# Nanobody substitutions at the interface with an ArpU family regulator

The target was an ArpU family transcriptional regulator from Paenibacillus antarcticus, possibly a single domain of it, and the binder was a nanobody. All structures were generated by modelling, and all binding effects were computed from them rather than measured.

Target sequence: MGAMEQLELFPKATESDIELAIQFLIEYPEMMAALKAMDRIGELSPSQKLLYASYKDKVETINIAVSSIIDEEVKDIIQHRYFKVSRRKYTVMRFQGKMSESTIDRRIEKGLITITNTLKVAGII

Starting nanobody: QVQLVESGGGLVQAGGSLRLSCAASGYTPFILALGWFRQAPGKEREGVAAMIIRLGLILYADSVKGRFTISRDKGKNTVYLQMDSLKPEDTATYYCAAEADTYTPDLEDHWGQGTQVTVSS

Predicted complex (target, then binder):
Amino acid sequence: MGAMEQLELFPKATESDIELAIQFLIEYPEMMAALKAMDRIGELSPSQKLLYASYKDKVETINIAVSSIIDEEVKDIIQHRYFKVSRRKYTVMRFQGKMSESTIDRRIEKGLITITNTLKVAGII
Amino acid sequence: QVQLVESGGGLVQAGGSLRLSCAASGYTPFILALGWFRQAPGKEREGVAAMIIRLGLILYADSVKGRFTISRDKGKNTVYLQMDSLKPEDTATYYCAAEADTYTPDLEDHWGQGTQVTVSS
């Protein structure tokens, strides 16, 4: 009840919010590559400095959101699903010796809700 | 594994042009970024141009803006560097680089062997 009342002071996650969070997770490696490339180029234009700050804020907020997942197995599955492989089936193959495919899907969903809520509070979604 | 092969270097007079090519092969679905770096004798390797493929971001060092253009063939795993209005200070070994996303969370750098560009005054 208290956690839900705290969330009502900030927008609650919807299905479309979760879809946006998924897009940010998919883009996370590319934002990391962009930050690395900008560091190596050295001299950034004013518009590129704004983009750098935006990508850095998103990357850091995603890092915080993933680290806020208390269940280590949920965190592991999320990191594998979005940061280590490009396709769900590879995550199923990695984890199905430990739990059913439906359990893997439920744990991905649980982690996505946690991440989405953090991204909404931070104003990134 | 990603393999990168550069070509197109050579000797050119100041004010001239060259087009460098870099063919990427191997397991290319995991390439996130392509770029060009250069290193002159006695100097640190520096970034020249980069392309972040899905974000569509293109970056240039200030020293080459307006003179160099990075591009990519949509149907091929080939990245180009068109170098116009070349200056003697552009003389360097030019390296193609790729950032690949692997089954680990870390990005991996992949480098070509380099191609020499020499600009005479």
């Amino acid at each position: 009840m208290g956690a839900m009342e705290q969330l009502e002071l900030f927008p609650k996650a919807t299905e479309s919010d979760i879809e946006l969070a998924i897009q940010f997770l998919i883009e996370y490696p590319e934002m990391m590559a962009a930050l690395k490339a900008m560091d190596r180029i050295g001299e950034l234009s004013p518009s590129q400095k704004l983009l750098y700050a935006s990508y850095k804020d998103k990357v850091e907020t995603i890092n915080i959101a993933v680290s806020s997942i208390i269940d280590e197995e949920v965190k592991d599955i999320i990191q594998h699903r979005y940061f280590k492989v490009s396709r769900r089936k590879y995550t199923v193959m990695r984890f199905q010796g430990k739990m059913s495919e439906s359990t893997i899907d439920r744990r991905i969903e649980k982690g996505l809700i946690t991440i989405t809520n953090t991204l909404k509070v931070a104003g990134i979604i | 594994q990603v393999q990168l092969v550069e070509s197109g270097g050579g000797l050119v007079q100041a004010g001239g042009s060259l087009r460098l090519s870099c063919a990427a092969s191997g397991y290319t679905p995991f390439i996130l970024a392509l770029g060009w770096f250069r290193q002159a004798p006695g100097k640190e390797r520096e970034g020249v141009a980069a392309m972040i493929i899905r974000l569509g971001l293109i970056l240039y060092a200030d020293s080459v803006k307006g003179r160099f253009t990075i591009s990519r063939d949509k149907g091929k795993n080939t990245v180009y560097l068109q170098m116009d209005s070349l200056k003697p200070e552009d003389t360097a070994t030019y390296y193609c680089a790729a950032e690949a996303d692997t089954y680990t969370p870390d990005l991996e750098d992949h480098w070509g062997q380099g191609t020499q560009v020499t600009v005479s005054s």

Numbering is sequential along each chain and follows no antibody scheme. The starting design lay across a largely helical surface. Its CDR2 covered target E30, M31, A34, M38 and L51, while L32 in CDR1 rested against target P29, E30 and A33. In CDR3, E99 and D109 formed salt bridges with target K36 and R40, and Y103 reached target loop residue V85.

## The helical face and its margins

The first variant combined L32F, L59M, E99K and Y103E. Alongside the contacts above, binder L59 had touched target A37, M38, I41 and Q48. The variant was flagged as probably far looser than the starting design. It had no reliable pose. Lysine near target K36 and R40 may have been repelled, but no substitution was isolated.

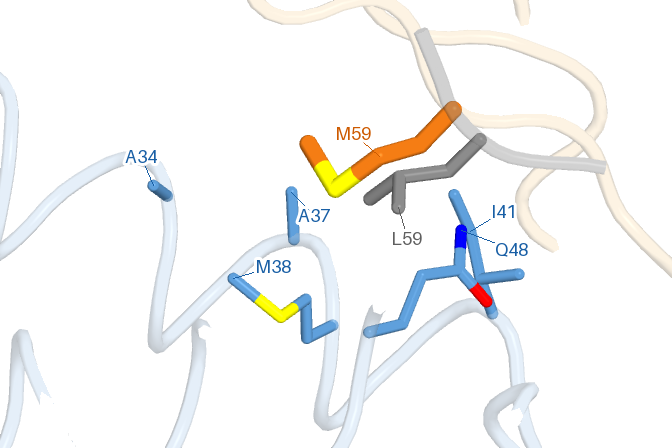
L59M beside target A37, M38, I41 and Q48, with the old side chain gray, the new one orange and target residues blue. Each close-up shows one of several predicted models, with close polar atoms joined by dashes; the text counts only contacts that most of the models share.

L55F replaced a CDR2 leucine that contacted target E30, M31 and Y55. This form was predicted to grip the target more tightly and was carried forward. Phenylalanine kept those contacts and added target E27, while binder I53 gained a backbone hydrogen bond to target E30. The flat ring probably covered this partly hydrophobic patch more fully.

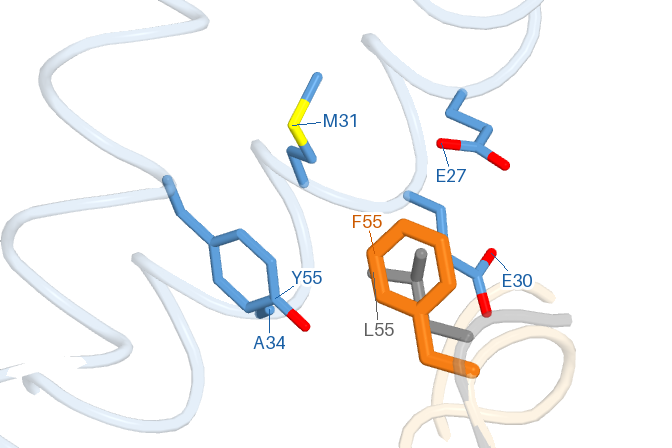
L55F with target E27, E30, M31, A34 and Y55.

F55W enlarged the ring at the same patch. Set against the best design so far, its computed binding was inferior. Tryptophan reached the same residues, but the backbone hydrogen bonds from binder positions 53 to 55 to target E30 disappeared, suggesting that its bulk displaced the loop.

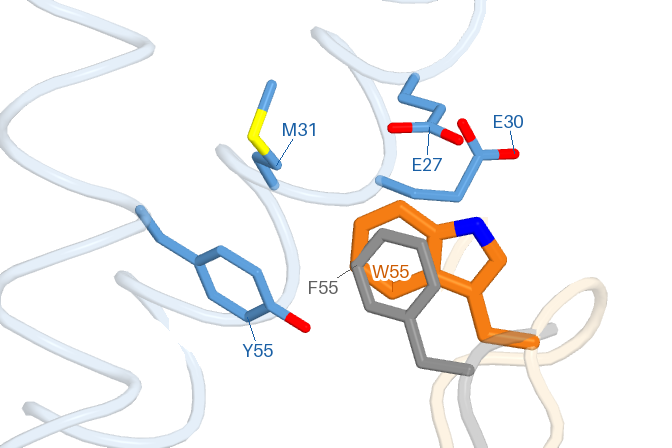
F55W with target E27, E30, M31 and Y55.

F30L, I52F, F55R and L59S came together. Binder F30 had touched target S86, while I52, F55 and L59 lined the helical face from target E27 to M38. The variant was flagged as probably much looser. No dependable pose emerged, possibly because polar side chains had replaced hydrophobic ones at 55 and 59.

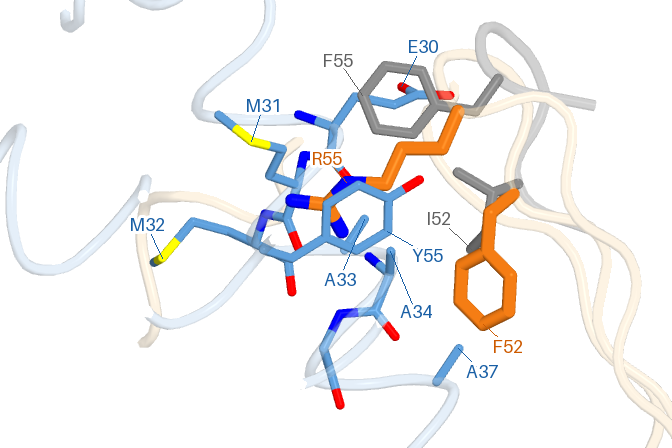
F55R and I52F laid onto the earlier design's pose, near target E30, M31, A34 and Y55.

T104I changed a CDR3 threonine that only grazed target F83. This form was predicted to hold the target about as tightly and was not kept. Isoleucine met target Y28, P29 and F83, and a backbone hydrogen bond to K84 appeared. The contacts did not explain the lack of gain.

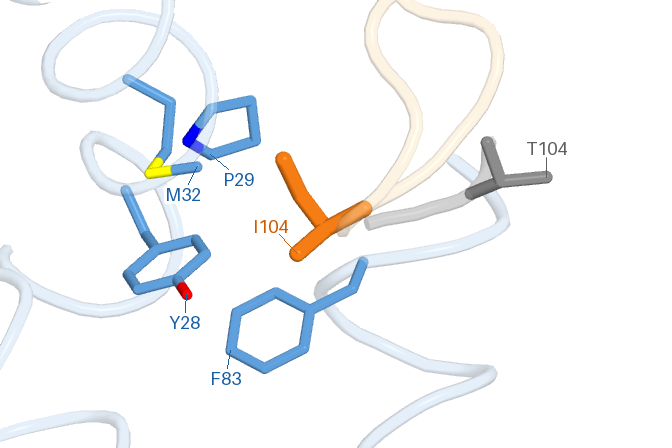
T104I with target Y28, P29, M32 and F83, the old binder laid onto the new pose.

The next variant carried F30I, F55G, P105R and D109G. Binder F30, F55 and D109 had engaged target S86, the M31 patch and the K36/R40 pair, respectively, while P105 brushed target M32. Its modelled binding was inferior to the best design so far. Arginine reached target Y28, V66 and N63, but the other substituted positions lost steady contact, which probably outweighed that addition.

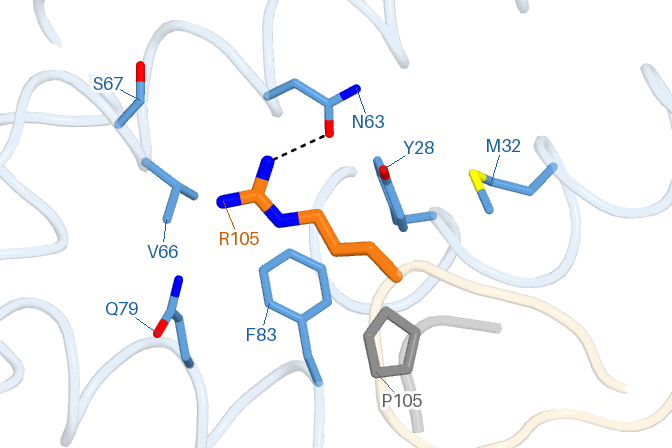
P105R with target Y28, N63 and V66.

I52L, I53A, L57I and Y103E altered CDR2 residues touching target E30, A34 and L51, along with the tyrosine against target K84 and V85. The variant was flagged as probably far looser. With no trustworthy pose, the cause remained unclear, although even conservative swaps can change a loop's shape.

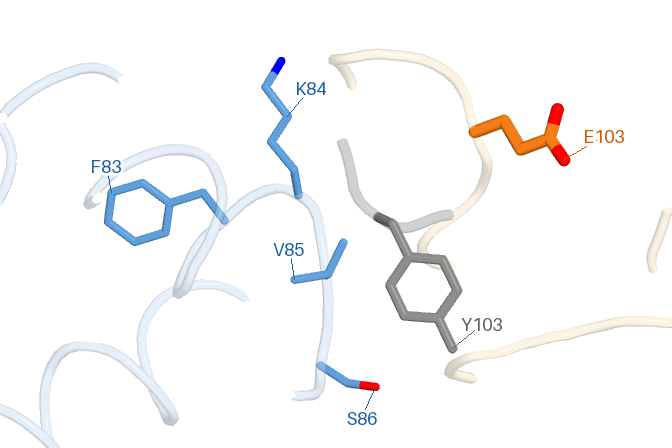
Y103E laid onto the earlier design's pose, with target F83, K84, V85 and S86.

F55Y, E99D, P105V and L107M changed the ring beside target M31, an acid paired with target K36 and R40, and the proline and leucine near target M32. This form was predicted to grip far less tightly. Its placement was uncertain, so neither the added hydroxyl nor the shorter acid could be singled out.

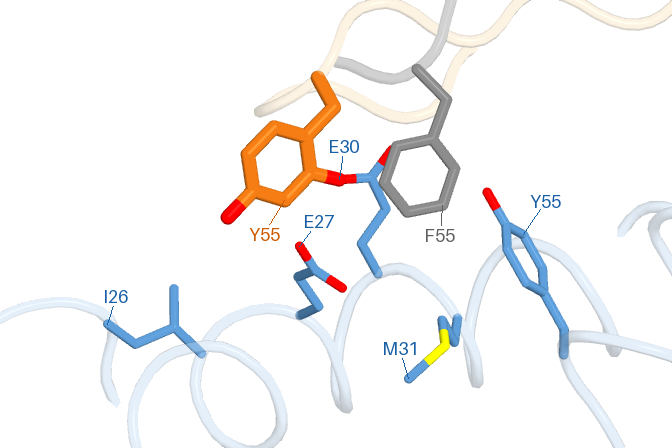
F55Y with target I26, E27, E30, M31 and Y55.

R54W, L59N, P105E and L107M followed. Binder R54 had hydrogen-bonded to target I26 and E30, L59 had contacted target A37, M38 and Q48, and the other two lay near target M32. Computed binding was greatly inferior to the best design so far. No convincing pose was found; losing arginine beside an acid and leucine on a nonpolar patch may both have contributed.

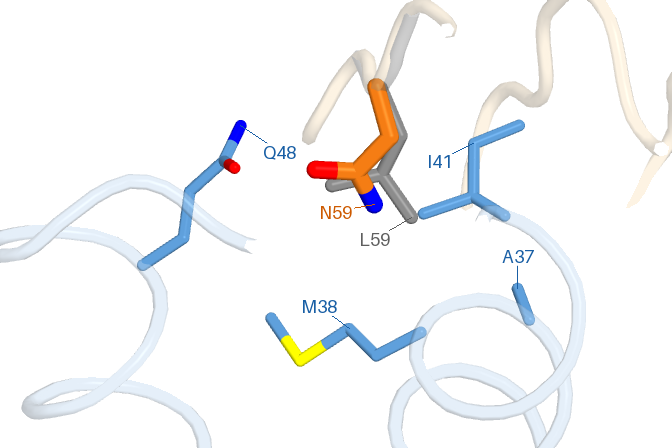
L59N laid onto the earlier design's pose, with target A37, M38, I41 and Q48.

## Around target residues 83 to 86

D101M replaced a CDR3 aspartate that touched target P29. The variant was flagged as probably tighter and became the best design so far, retaining F55. Methionine kept that contact and extended to target F83, K84 and V85, although binder Y103 drew away from K84. A flexible, nonpolar chain probably suited these surroundings better than a carboxylate.

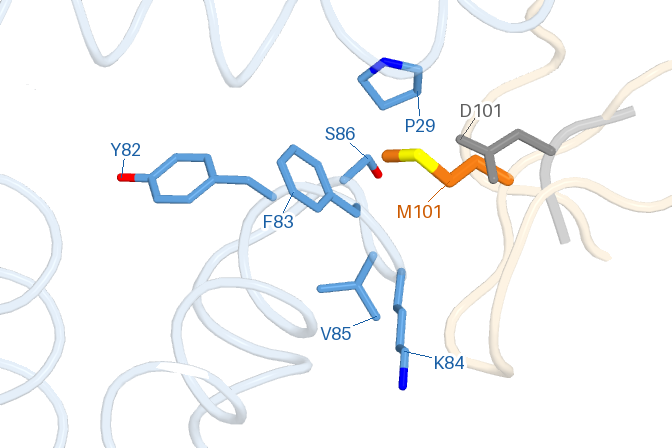
D101M with target P29, F83, K84, V85 and S86.

P105G removed a proline in marginal contact with target K84. This form was predicted to grip just as tightly and was set aside. Glycine only skimmed target F83 and K84, and binder M101 lost target V85. The proline ring appeared dispensable here.

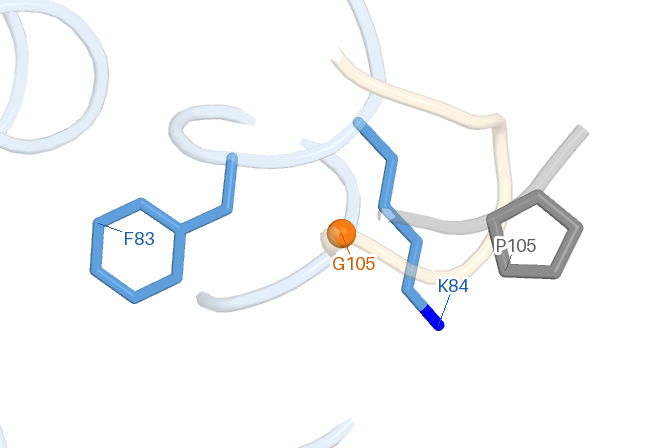
P105G with target F83 and K84, the old binder laid onto the new pose.

P29Y changed a CDR1 proline that brushed target S86. Its modelled binding was indistinguishable from the best design so far. Tyrosine reached target V85 and Y90, but these apparently peripheral contacts brought no clear benefit.

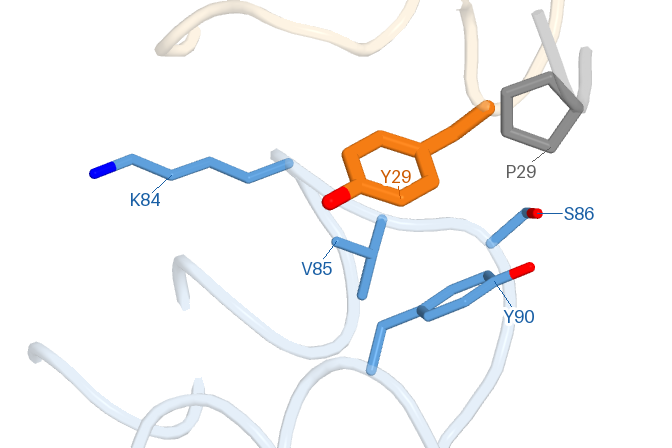
P29Y with target V85, S86 and Y90.

P29D put an acid in place of that same proline near target S86. It was flagged as probably indistinguishable from the best design so far. Aspartate made no lasting contact. Neither replacement was kept, and their similar results suggested that binder position 29 contributed little.

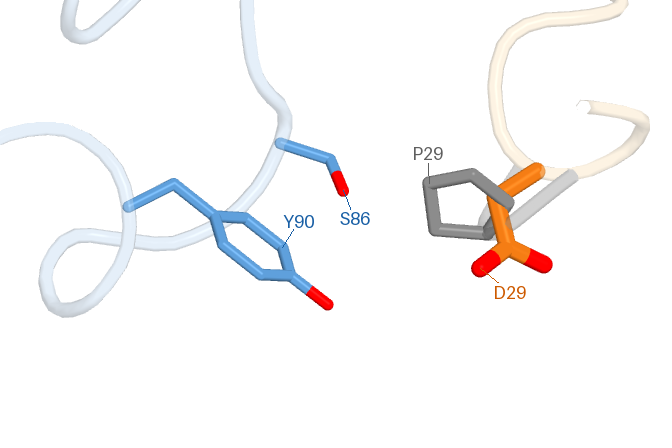
P29D with target S86 and Y90.

## The basic patch and the flanking contacts

E99I removed the binder's glutamate bridging target K36 and R40. This form was predicted to hold the target about as tightly and was not adopted. Isoleucine lay against target A33 and K36, so nonpolar contact may have offset the lost salt bridges.

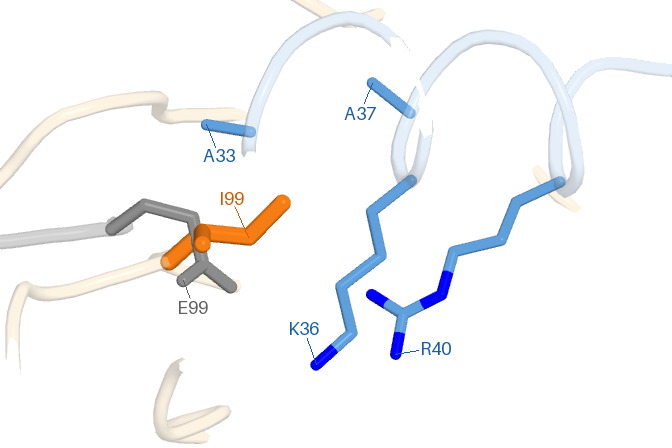
E99I with target A33, K36, A37 and R40.

Y27N, F30Y, L32F and I58G were combined. Binder Y27 had no steady contact, F30 touched target S86, L32 touched target P29, E30 and A33, and I58 grazed target Q48. Computed binding was far inferior to the best design so far. F32 kept the leucine's partners and G58 hydrogen-bonded to target Q48, but Y30 lost contact and CDR2 lost several interactions with target E30. The loops may have shifted, though no single cause was separable.

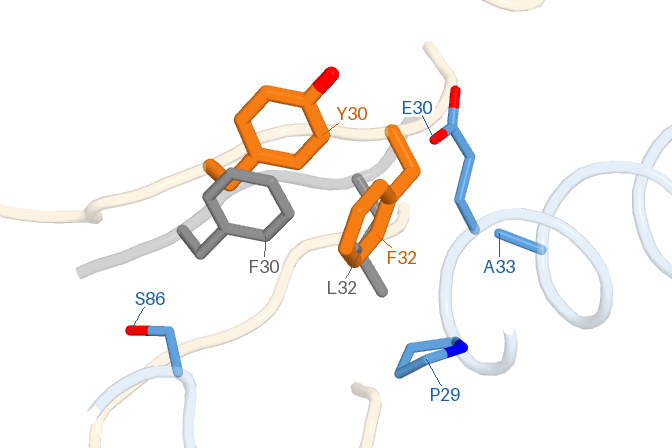
L32F and F30Y with target P29, E30, A33 and S86.

D109K reversed the charge of the aspartate bridging target K36 and R40. The variant was flagged as probably looser. Lysine sat close to target R40, so attraction had likely given way to repulsion.

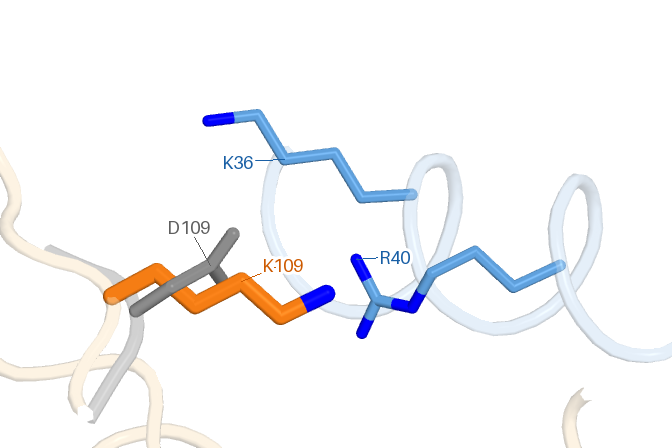
D109K with target K36 and R40.

I53T, I58V, P105D and L107Y came next. Binder I53 had a backbone hydrogen bond to target E30, I58 and P105 skimmed target Q48 and K84, and L107 touched target M32 and A33. This form was predicted to grip less tightly. Y107 met target P29 and hydrogen-bonded to the F83 backbone, and D105 bonded to target H80. However, the bond from position 53 and the bridge from binder E99 to target R40 were lost. The contacts did not identify the costly substitution.

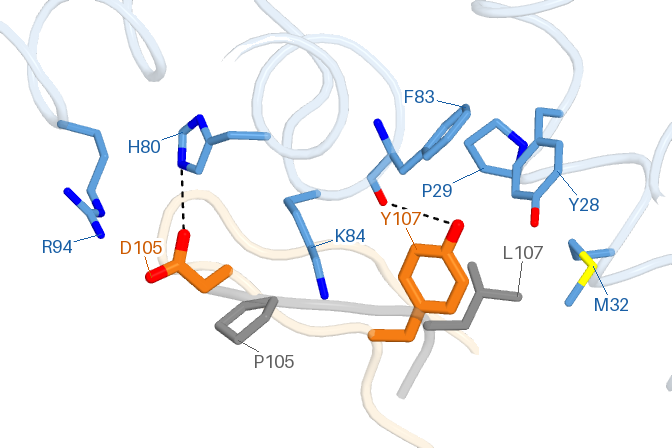
L107Y and P105D with target P29, M32, H80 and F83.

I53L, E99V, Y103G and L107Y were also made together. Binder I53, E99 and L107 had the contacts just described, while Y103 lightly touched target H80, K84, V85 and Y90. Predicted binding was superior to the best design so far, and all four were kept. L53 had no steady contact and V99 only slight ones. G103 formed a main-chain hydrogen bond with target K84, while Y107 contacted target P29 and M32 and hydrogen-bonded to K36 and the F83 backbone. Glycine may have let CDR3 settle closer, but credit could not be divided, particularly as L107Y had also appeared in the preceding, weaker variant.

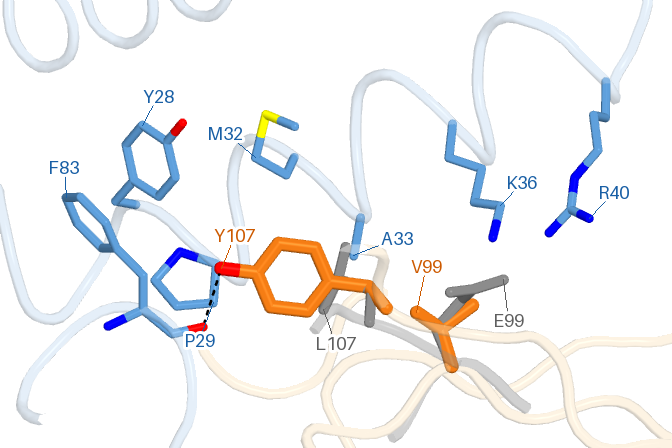
L107Y and E99V with target P29, M32, A33, K36, R40 and F83.

## The resulting interface

The best design overall carried I53L, L55F, E99V, D101M, Y103G and L107Y. It had a confidently modelled interface and was predicted to bind far better than the start.

Final nanobody: QVQLVESGGGLVQAGGSLRLSCAASGYTPFILALGWFRQAPGKEREGVAAMILRFGLILYADSVKGRFTISRDKGKNTVYLQMDSLKPEDTATYYCAAVAMTGTPDYEDHWGQGTQVTVSS

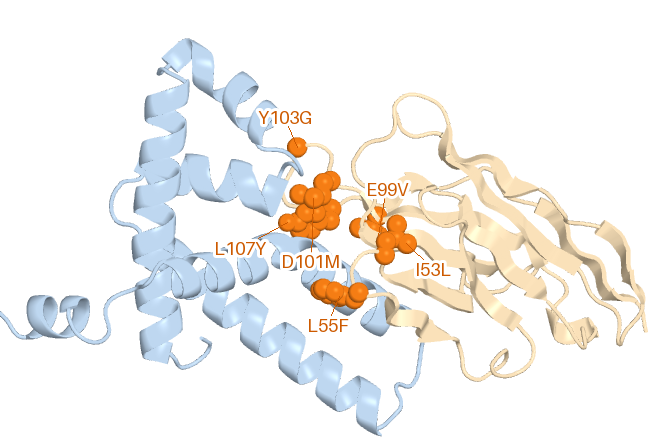
The final complex, with the target pale blue, the binder pale orange and side chains differing from the start as orange spheres.

The predictions favored hydrophobic coverage of the target's helical face. The clearest evidence was for phenylalanine at binder position 55, against target M31 and Y55, and methionine at 101, between target P29 and residues 83 to 86. Binder L32, I52, L57 and L59 supplied further nonpolar contact, and R54 paired with target E30, although none was tested alone. G103 and Y107 were favored only as part of a combination.

At target K36 and R40, the predictions favored keeping the acid at binder position 109, whereas position 99 tolerated a branched nonpolar residue. They argued against lysine at 109, tryptophan at 55 and changing several CDR2 contact residues at once. Extra contacts from binder positions 29 and 104 offered no clear predicted advantage.